How does a small protein hold on to a sheet whose exposed face mixes hydrophobic side chains with charged and polar ones? That is the problem posed by this site on a histidine kinase from Cyanophyceae, and a 78-residue minibinder meets it with its first helix, its second strand and nearby loops. All structures and binding effects described here come from computation, and none from experiment.

The target sequence, possibly a single domain of the kinase, is: MAILWRDMKEVDIHEGIENTLLILNHKLQFLIEVIKNYRHLPLVECYPAQLNQVFMNILNNAIDALLDHKADSDKSKKIIINTFNIDDVYIKVGIIDNGSGIRPEIKNKLFDPFFTTKPVGKGTGLGLSICYQIIDKHNGKIEVISEFEQGTEFIILLPIKTQLN

The starting binder is: MRGLFDSPEERRVRIRVIKLFIEGKEEEAIELLRENGYEVRVEDEEPEVEPDDIDFNLNDYTLVFKEDKTVLVYINEQ

Computed backbone of the complex, before any changes:
């Protein structure tokens, strides 16, 4: 069947986020301040590699939005990461940037598996359809709210105990 | 579970408010909140955060969005 690590594990979500930030440090250092507002979280039942891929994709999108040459190059660049424990049933992770935001004409296409606004060779671009699939597999929800030229907020909602179907 | 189900409009206002605070435009941020129906209170002591509150530490400020459309603003000690 599957190898043992393919089973869900009880995971420290903050550790996953922090490991992702370490991987991305070369893009963040000297350019982008990361502000962390972590509440205490219980361990969360998840597939750690899949969830870390979600953090990677969202944080890369935030970094790209902050470093987009069309964004105001002189403004302070920040990523704000919030975590919340919701009644010991769900956790919520919010990732907010004050970058360029998402153009209104493309908002409806963000989770299309083939859609990207990134140049060729800059990776798969959005990676948001994969994020949607991973979060849905965990019986969670991922949402994006964006104000063009003001910033973007991604919110991930995950049950602390996941029932796979 | 207010934080799960905030309206898209409340979340858009929040994005703009946070950006303004990050940029040091606090008076403009407070005015935007009031224009959108929030009551803003500046606190002298670090506010107690209830489980249903949505809070943001922005280094210089802590913002607490209460369920009743009150926003508490606390100037963090440096």
């Amino acid at each position: 069947m599957a190898i043992l690590w393919r089973d869900m594990k009880e995971v420290d979500i903050h550790e996953g986020i922090e490991n992702t930030l370490l991987i991305l440090n070369h893009k963040l250092q000297f350019l982008i301040e990361v502000i962390k507002n972590y509440r205490h979280l219980p361990l969360v039942e998840c597939y750690p590699a899949q969830l870390n891929q979600v953090f990677m994709n969202i944080l890369n999108n935030a970094i790209d939005a902050l470093l987009d040459h069309k964004a105001d190059s002189d403004k302070s660049k920040k990523i704000i990461i919030n975590t919340f424990n919701i009644d010991d049933v769900y956790i919520k992770v919010g990732i907010i940037d004050n970058g360029s935001g998402i153009r209104p004409e493309i908002k409806n296409k963000l989770f299309d598996p083939f859609f990207t606004t990134k140049p060729v060779g800059k990776g798969t671009g959005l990676g948001l359809s994969i994020c949607y699939q991973i979060i849905d597999k965990h019986n969670g929800k991922i949402e994006v709210i964006s104000e063009f030229e003001q910033g973007t907020e991604f919110i991930i909602l995950l049950p602390i105990k996941t029932q796979l179907n | 579970m207010r934080g799960l189900f905030d309206s898209p409009e409340e979340r858009r206002v929040r994005i703009r408010v946070i950006k303004l605070f990050i940029e040091g435009k606090e008076e403009e941020a407070i005015e935007l909140l009031r224009e959108n129906g929030y009551e803003v209170r500046v606190e002298d002591e670090e506010p107690e955060v209830e489980p249903d509150d949505i809070d943001f530490n922005l280094n210089d400020y802590t913002l607490v969005f209460k369920e009743d459309k009150t926003v508490l603003v606390y100037i963090n000690e440096q």

Each round mutates the template, meaning the best design so far, and is judged against it.

What happens when the first round makes D55E in the binder's second strand? Predicted affinity decreases, and the template stays. D55 forms a salt bridge with target R39, whereas the variant cannot be placed on the target with confidence. Glutamate keeps the charge but is a carbon longer, so reach may matter here.

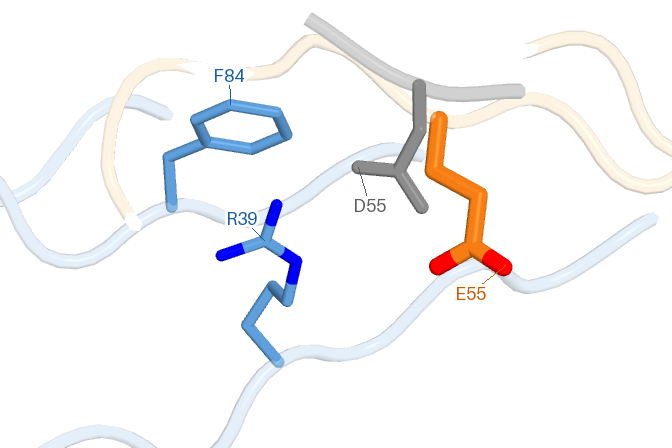
D55E near target R39 and F84, with the old side chain gray, the new one orange and target residues blue. Dashes in these pictures mark polar contacts in a single prediction; the text counts only contacts that most of the models share.

How does K19L, in the binder's first helix, fare? The modelled interaction gets stronger, and this becomes the template. K19 lies against target Q150 but also near the like charge of target K75. Leucine keeps Q150 and adds target N98 and G151, probably trading repulsion for closer packing. Other contacts shift too: binder I15 and I18 reach target I96, while binder R14 loses its salt bridge to target E153.

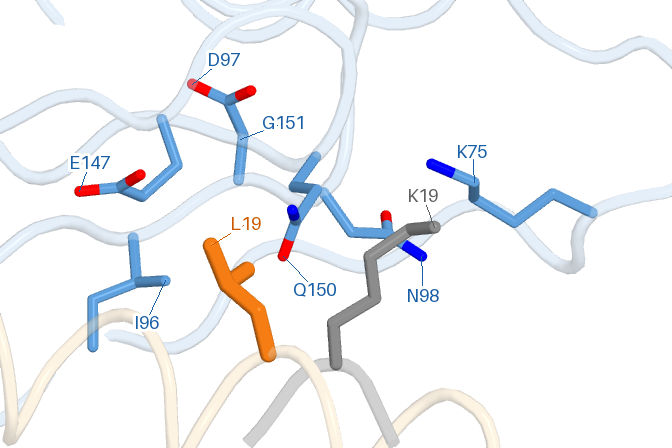
K19L among target K75, I96, N98, Q150 and G151.

What about F5L in the binder's opening loop together with R11M in its first helix? The pair is expected to help, and both are carried forward. F5 has no consistent partner, whereas L5 rests against target K141 and E143. M11 gives up arginine's salt bridge with target E143 but still meets target I145, a natural partner for a nonpolar chain. This round alone cannot divide the credit.

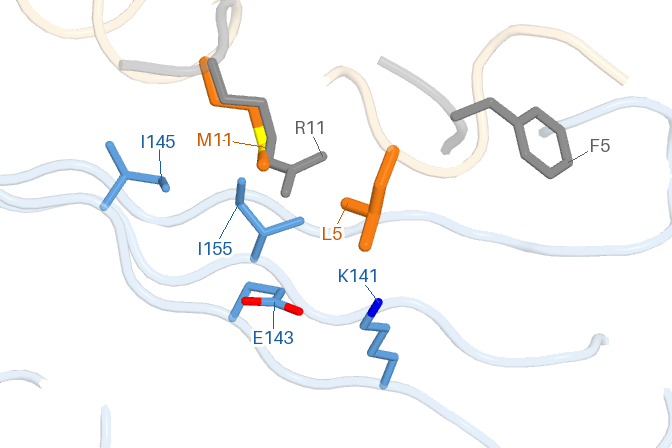
F5L and R11M beside target K141, E143, I145 and I155.

What does I22L do farther along the same helix? It weakens the modelled interaction and is dropped. Isoleucine touches target I80 and N98, while leucine retains only I80. Since the two are isomers, the position of the branch seems to matter.

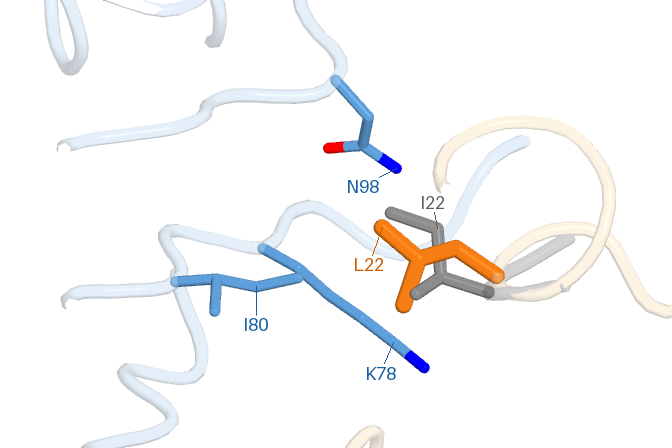
I22L with target K78, I80 and N98.

And D55K, back in the binder's strand? Predicted affinity decreases sharply, so the template is unchanged. The salt bridge with target R39 gives way to a complex too uncertain to interpret. A positive lysine would plausibly repel that arginine, and both replacements tried here are longer than aspartate.

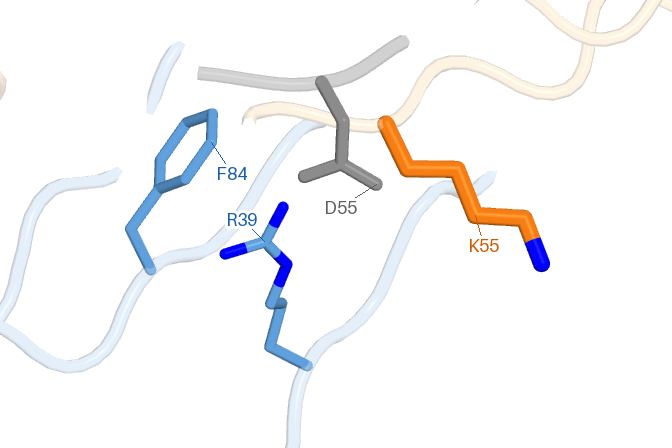
D55K near target R39 and F84.

How does the binder's first helix respond to R16P? The mutation is expected to hurt badly and is discarded. R16 leans on target E147, but the proline variant finds no reliable placement. Proline lacks the backbone NH needed for helical hydrogen bonding, so the damage may lie in the helix as much as in the missing contact.

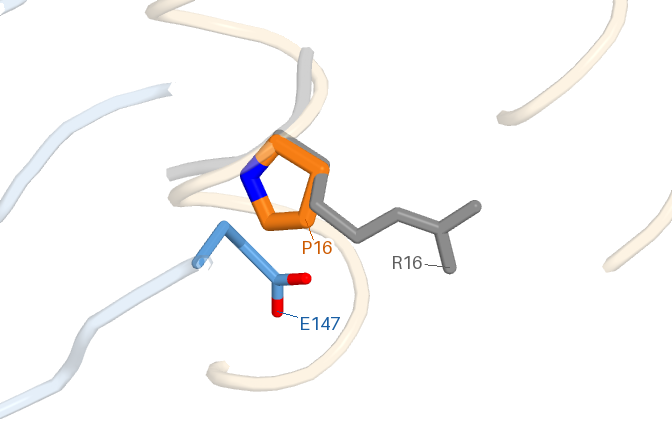
R16P near target E147, with the variant laid onto the earlier design's pose.

What follows from L5F, which restores the binder loop's original residue while keeping M11? The modelled interaction gets weaker, and leucine stays. Phenylalanine keeps target K141 but exchanges target E143 for L157, and binder M1 picks up target I86. These contacts do not clearly explain the loss. The reversal does show that L5 contributes in this setting, while leaving the value of R11M open.

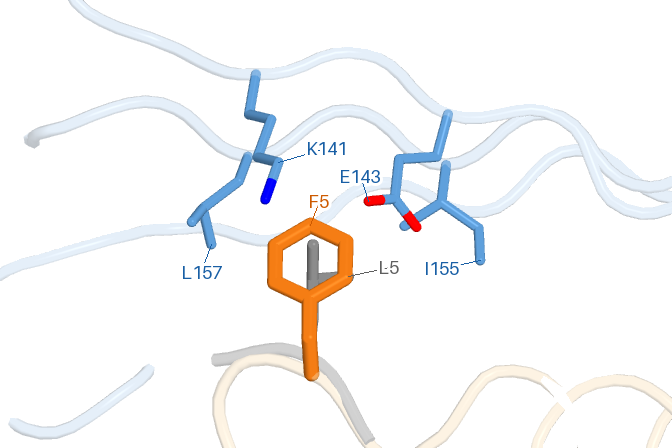
L5F with target K141, E143, I155 and L157.

What is the effect of G3Y in that same loop? Predicted affinity goes down, and glycine is retained. G3 only grazes target I86, and tyrosine finds no lasting partner at all. The loop may need glycine's backbone freedom, though the contacts cannot establish that.

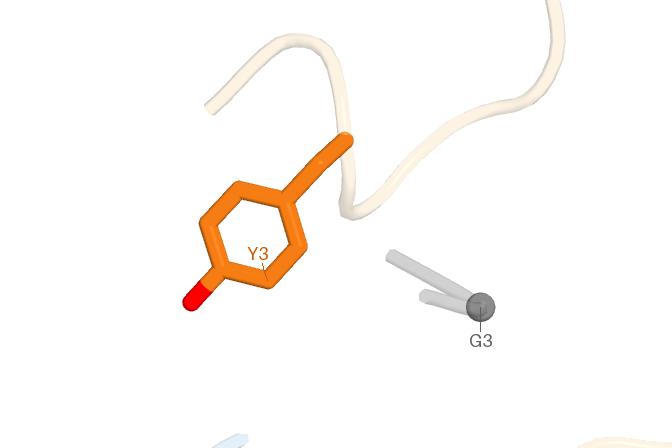
G3Y, with the old binder laid onto the new pose and no target residue close enough to draw.

Where does E23W, in the binder's first helix, lead? It leads to a weaker modelled interaction and is not kept. Glutamate just brushes target K75 and N98. Tryptophan lies against both and hydrogen-bonds to the backbone of target Q150, so the added contacts do not account for the result. Losing a negative charge near K75 may outweigh them.

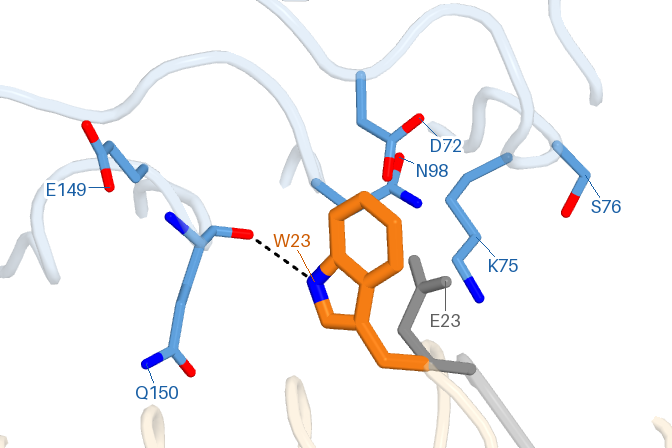
E23W near target K75, N98 and Q150.

What comes of I15L, also in that helix? Predicted affinity increases greatly, giving a new template. Isoleucine contacts target I96, I145 and E153, and leucine keeps these while reaching target S146 and T152. Binder M1 also regains a contact with target Y90. Branching farther from the backbone probably fits this patch better, and leucine generally suits helices well.

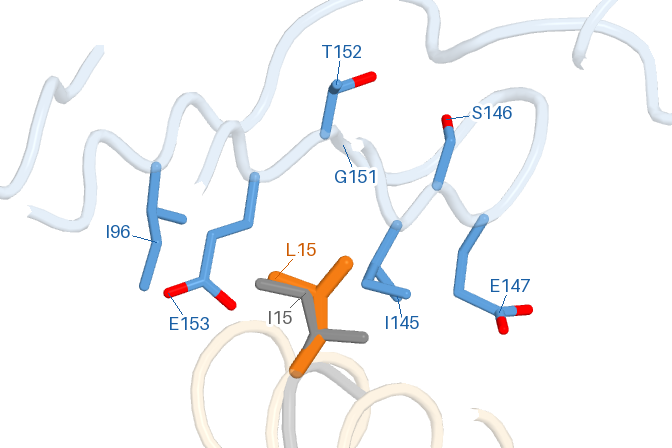
I15L against target I96, I145, S146, T152 and E153.

How do L15M and I22Y fare together in the binder's helix? The modelled interaction gets much weaker, and neither is adopted. M15 keeps leucine's partners and adds target G151. Y22 keeps target K78 and I80, loses N98, and gains I35 and a hydrogen bond to N37. Meanwhile binder R12 stops lying against target E147, and binder L19 leaves target Q150 and G151 for I96. The helix may be shifting out of its seat, but neither mutation can be blamed alone.

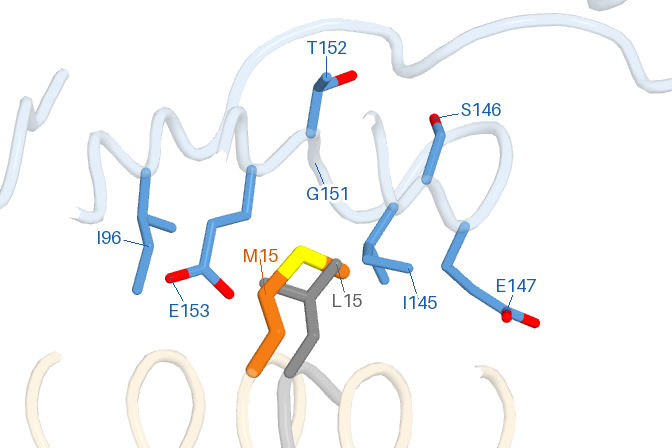
L15M, one of the two mutations, with target I96, I145, S146, G151, T152 and E153.

What does the helix mutation I18F bring? It is expected to hurt, so I18 remains. Both side chains meet target I96, but backbone hydrogen bonds rearrange: binder P51 and D53 lose theirs to target R39, while binder G3, I22 and D55 gain bonds to target K92, K78 and R39, respectively. The larger ring may be nudging the whole binder.

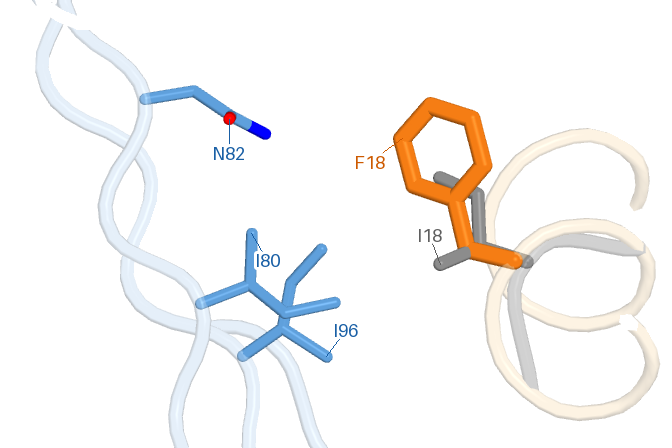
I18F with target I80, N82 and I96.

What about F56L in the binder's second strand? Predicted affinity is essentially unchanged, and the template stands. Either residue rests on target N82, which suggests that an aromatic ring is not required.

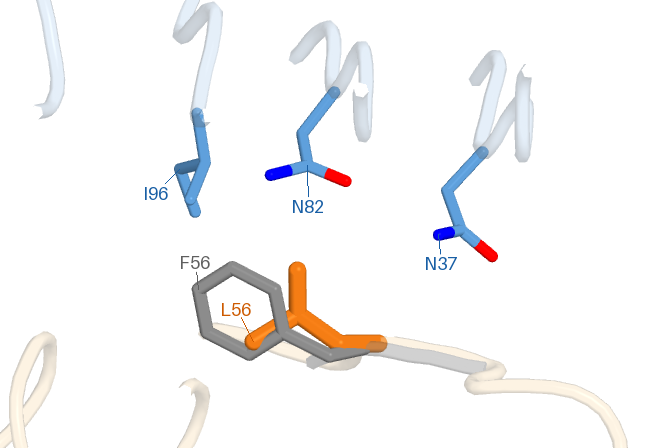
F56L near target N37, N82 and I96.

How does R12K, in the binder's first helix, compare? The modelled interaction stays about level, and arginine is kept. Lysine reproduces both the packing against target I145 and E147 and the salt bridge with E147. A long, positive side chain of either kind appears to serve.

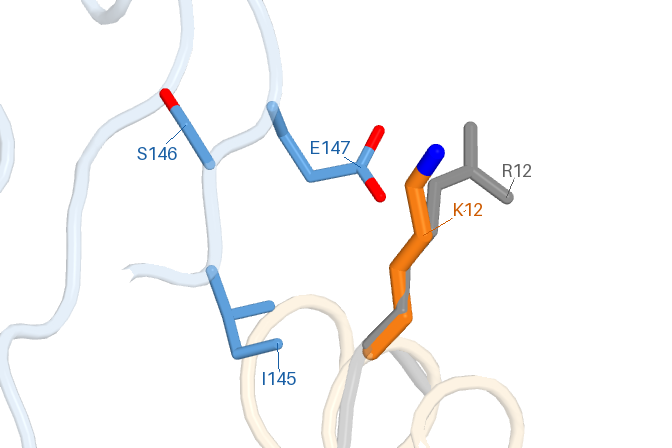
R12K beside target I145, S146 and E147.

And M11A, one residue earlier in the helix? Predicted affinity decreases, so methionine stays. Both residues touch target I145, but alanine's methyl group presumably covers much less of it.

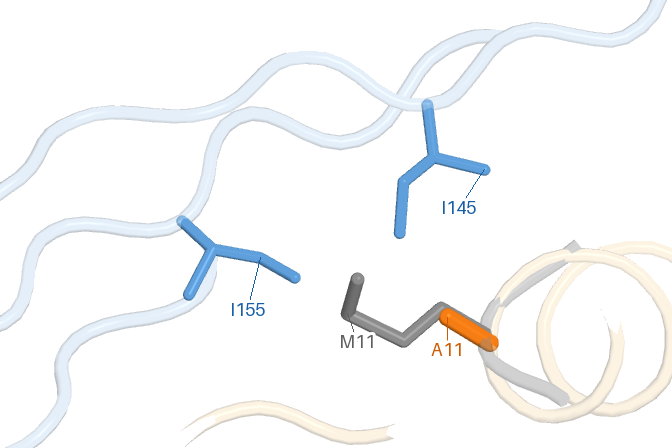
M11A with target I145 and I155.

The best design overall carries F5L, R11M, I15L and K19L. Its interface is modelled with confidence, and its predicted affinity is far above that of the start.

Its sequence is: MRGLLDSPEEMRVRLRVILLFIEGKEEEAIELLRENGYEVRVEDEEPEVEPDDIDFNLNDYTLVFKEDKTVLVYINEQ

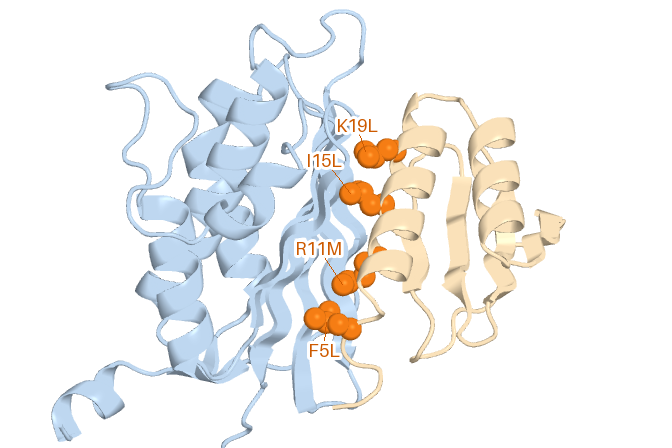
The final complex, with the target pale blue, the binder pale orange and side chains that differ from the start as orange spheres.

For this target, the predictions favor a helix with a closely fitted nonpolar face. Binder L15 brings the largest predicted gain, lying across target I96, I145 and their neighbors. Around it, the binder does best with methionine at 11 against target I145, isoleucine at 18 against target I96, leucine at 19 against target N98, Q150 and G151, and isoleucine at 22 against target K78, I80 and N98. Leucine is also preferred at binder position 5, although it has no steady contact in the final model.

At the edges, the predictions favor complementary charges: binder arginine or lysine at 12 for target E147, binder E23 for target K75, and the short binder D55 for target R39. Backbone hydrogen bonds to target N37 and R39 accompany the binder's strand and the loop before it, and binder position 56 accepts phenylalanine or leucine. The models argue against proline at binder position 16, lysine at 19, longer or positive residues at 55, alanine at 11, and aromatic replacements at 3, 5, 18 or 23. Shape and charge appear to matter more here than simply adding contacts.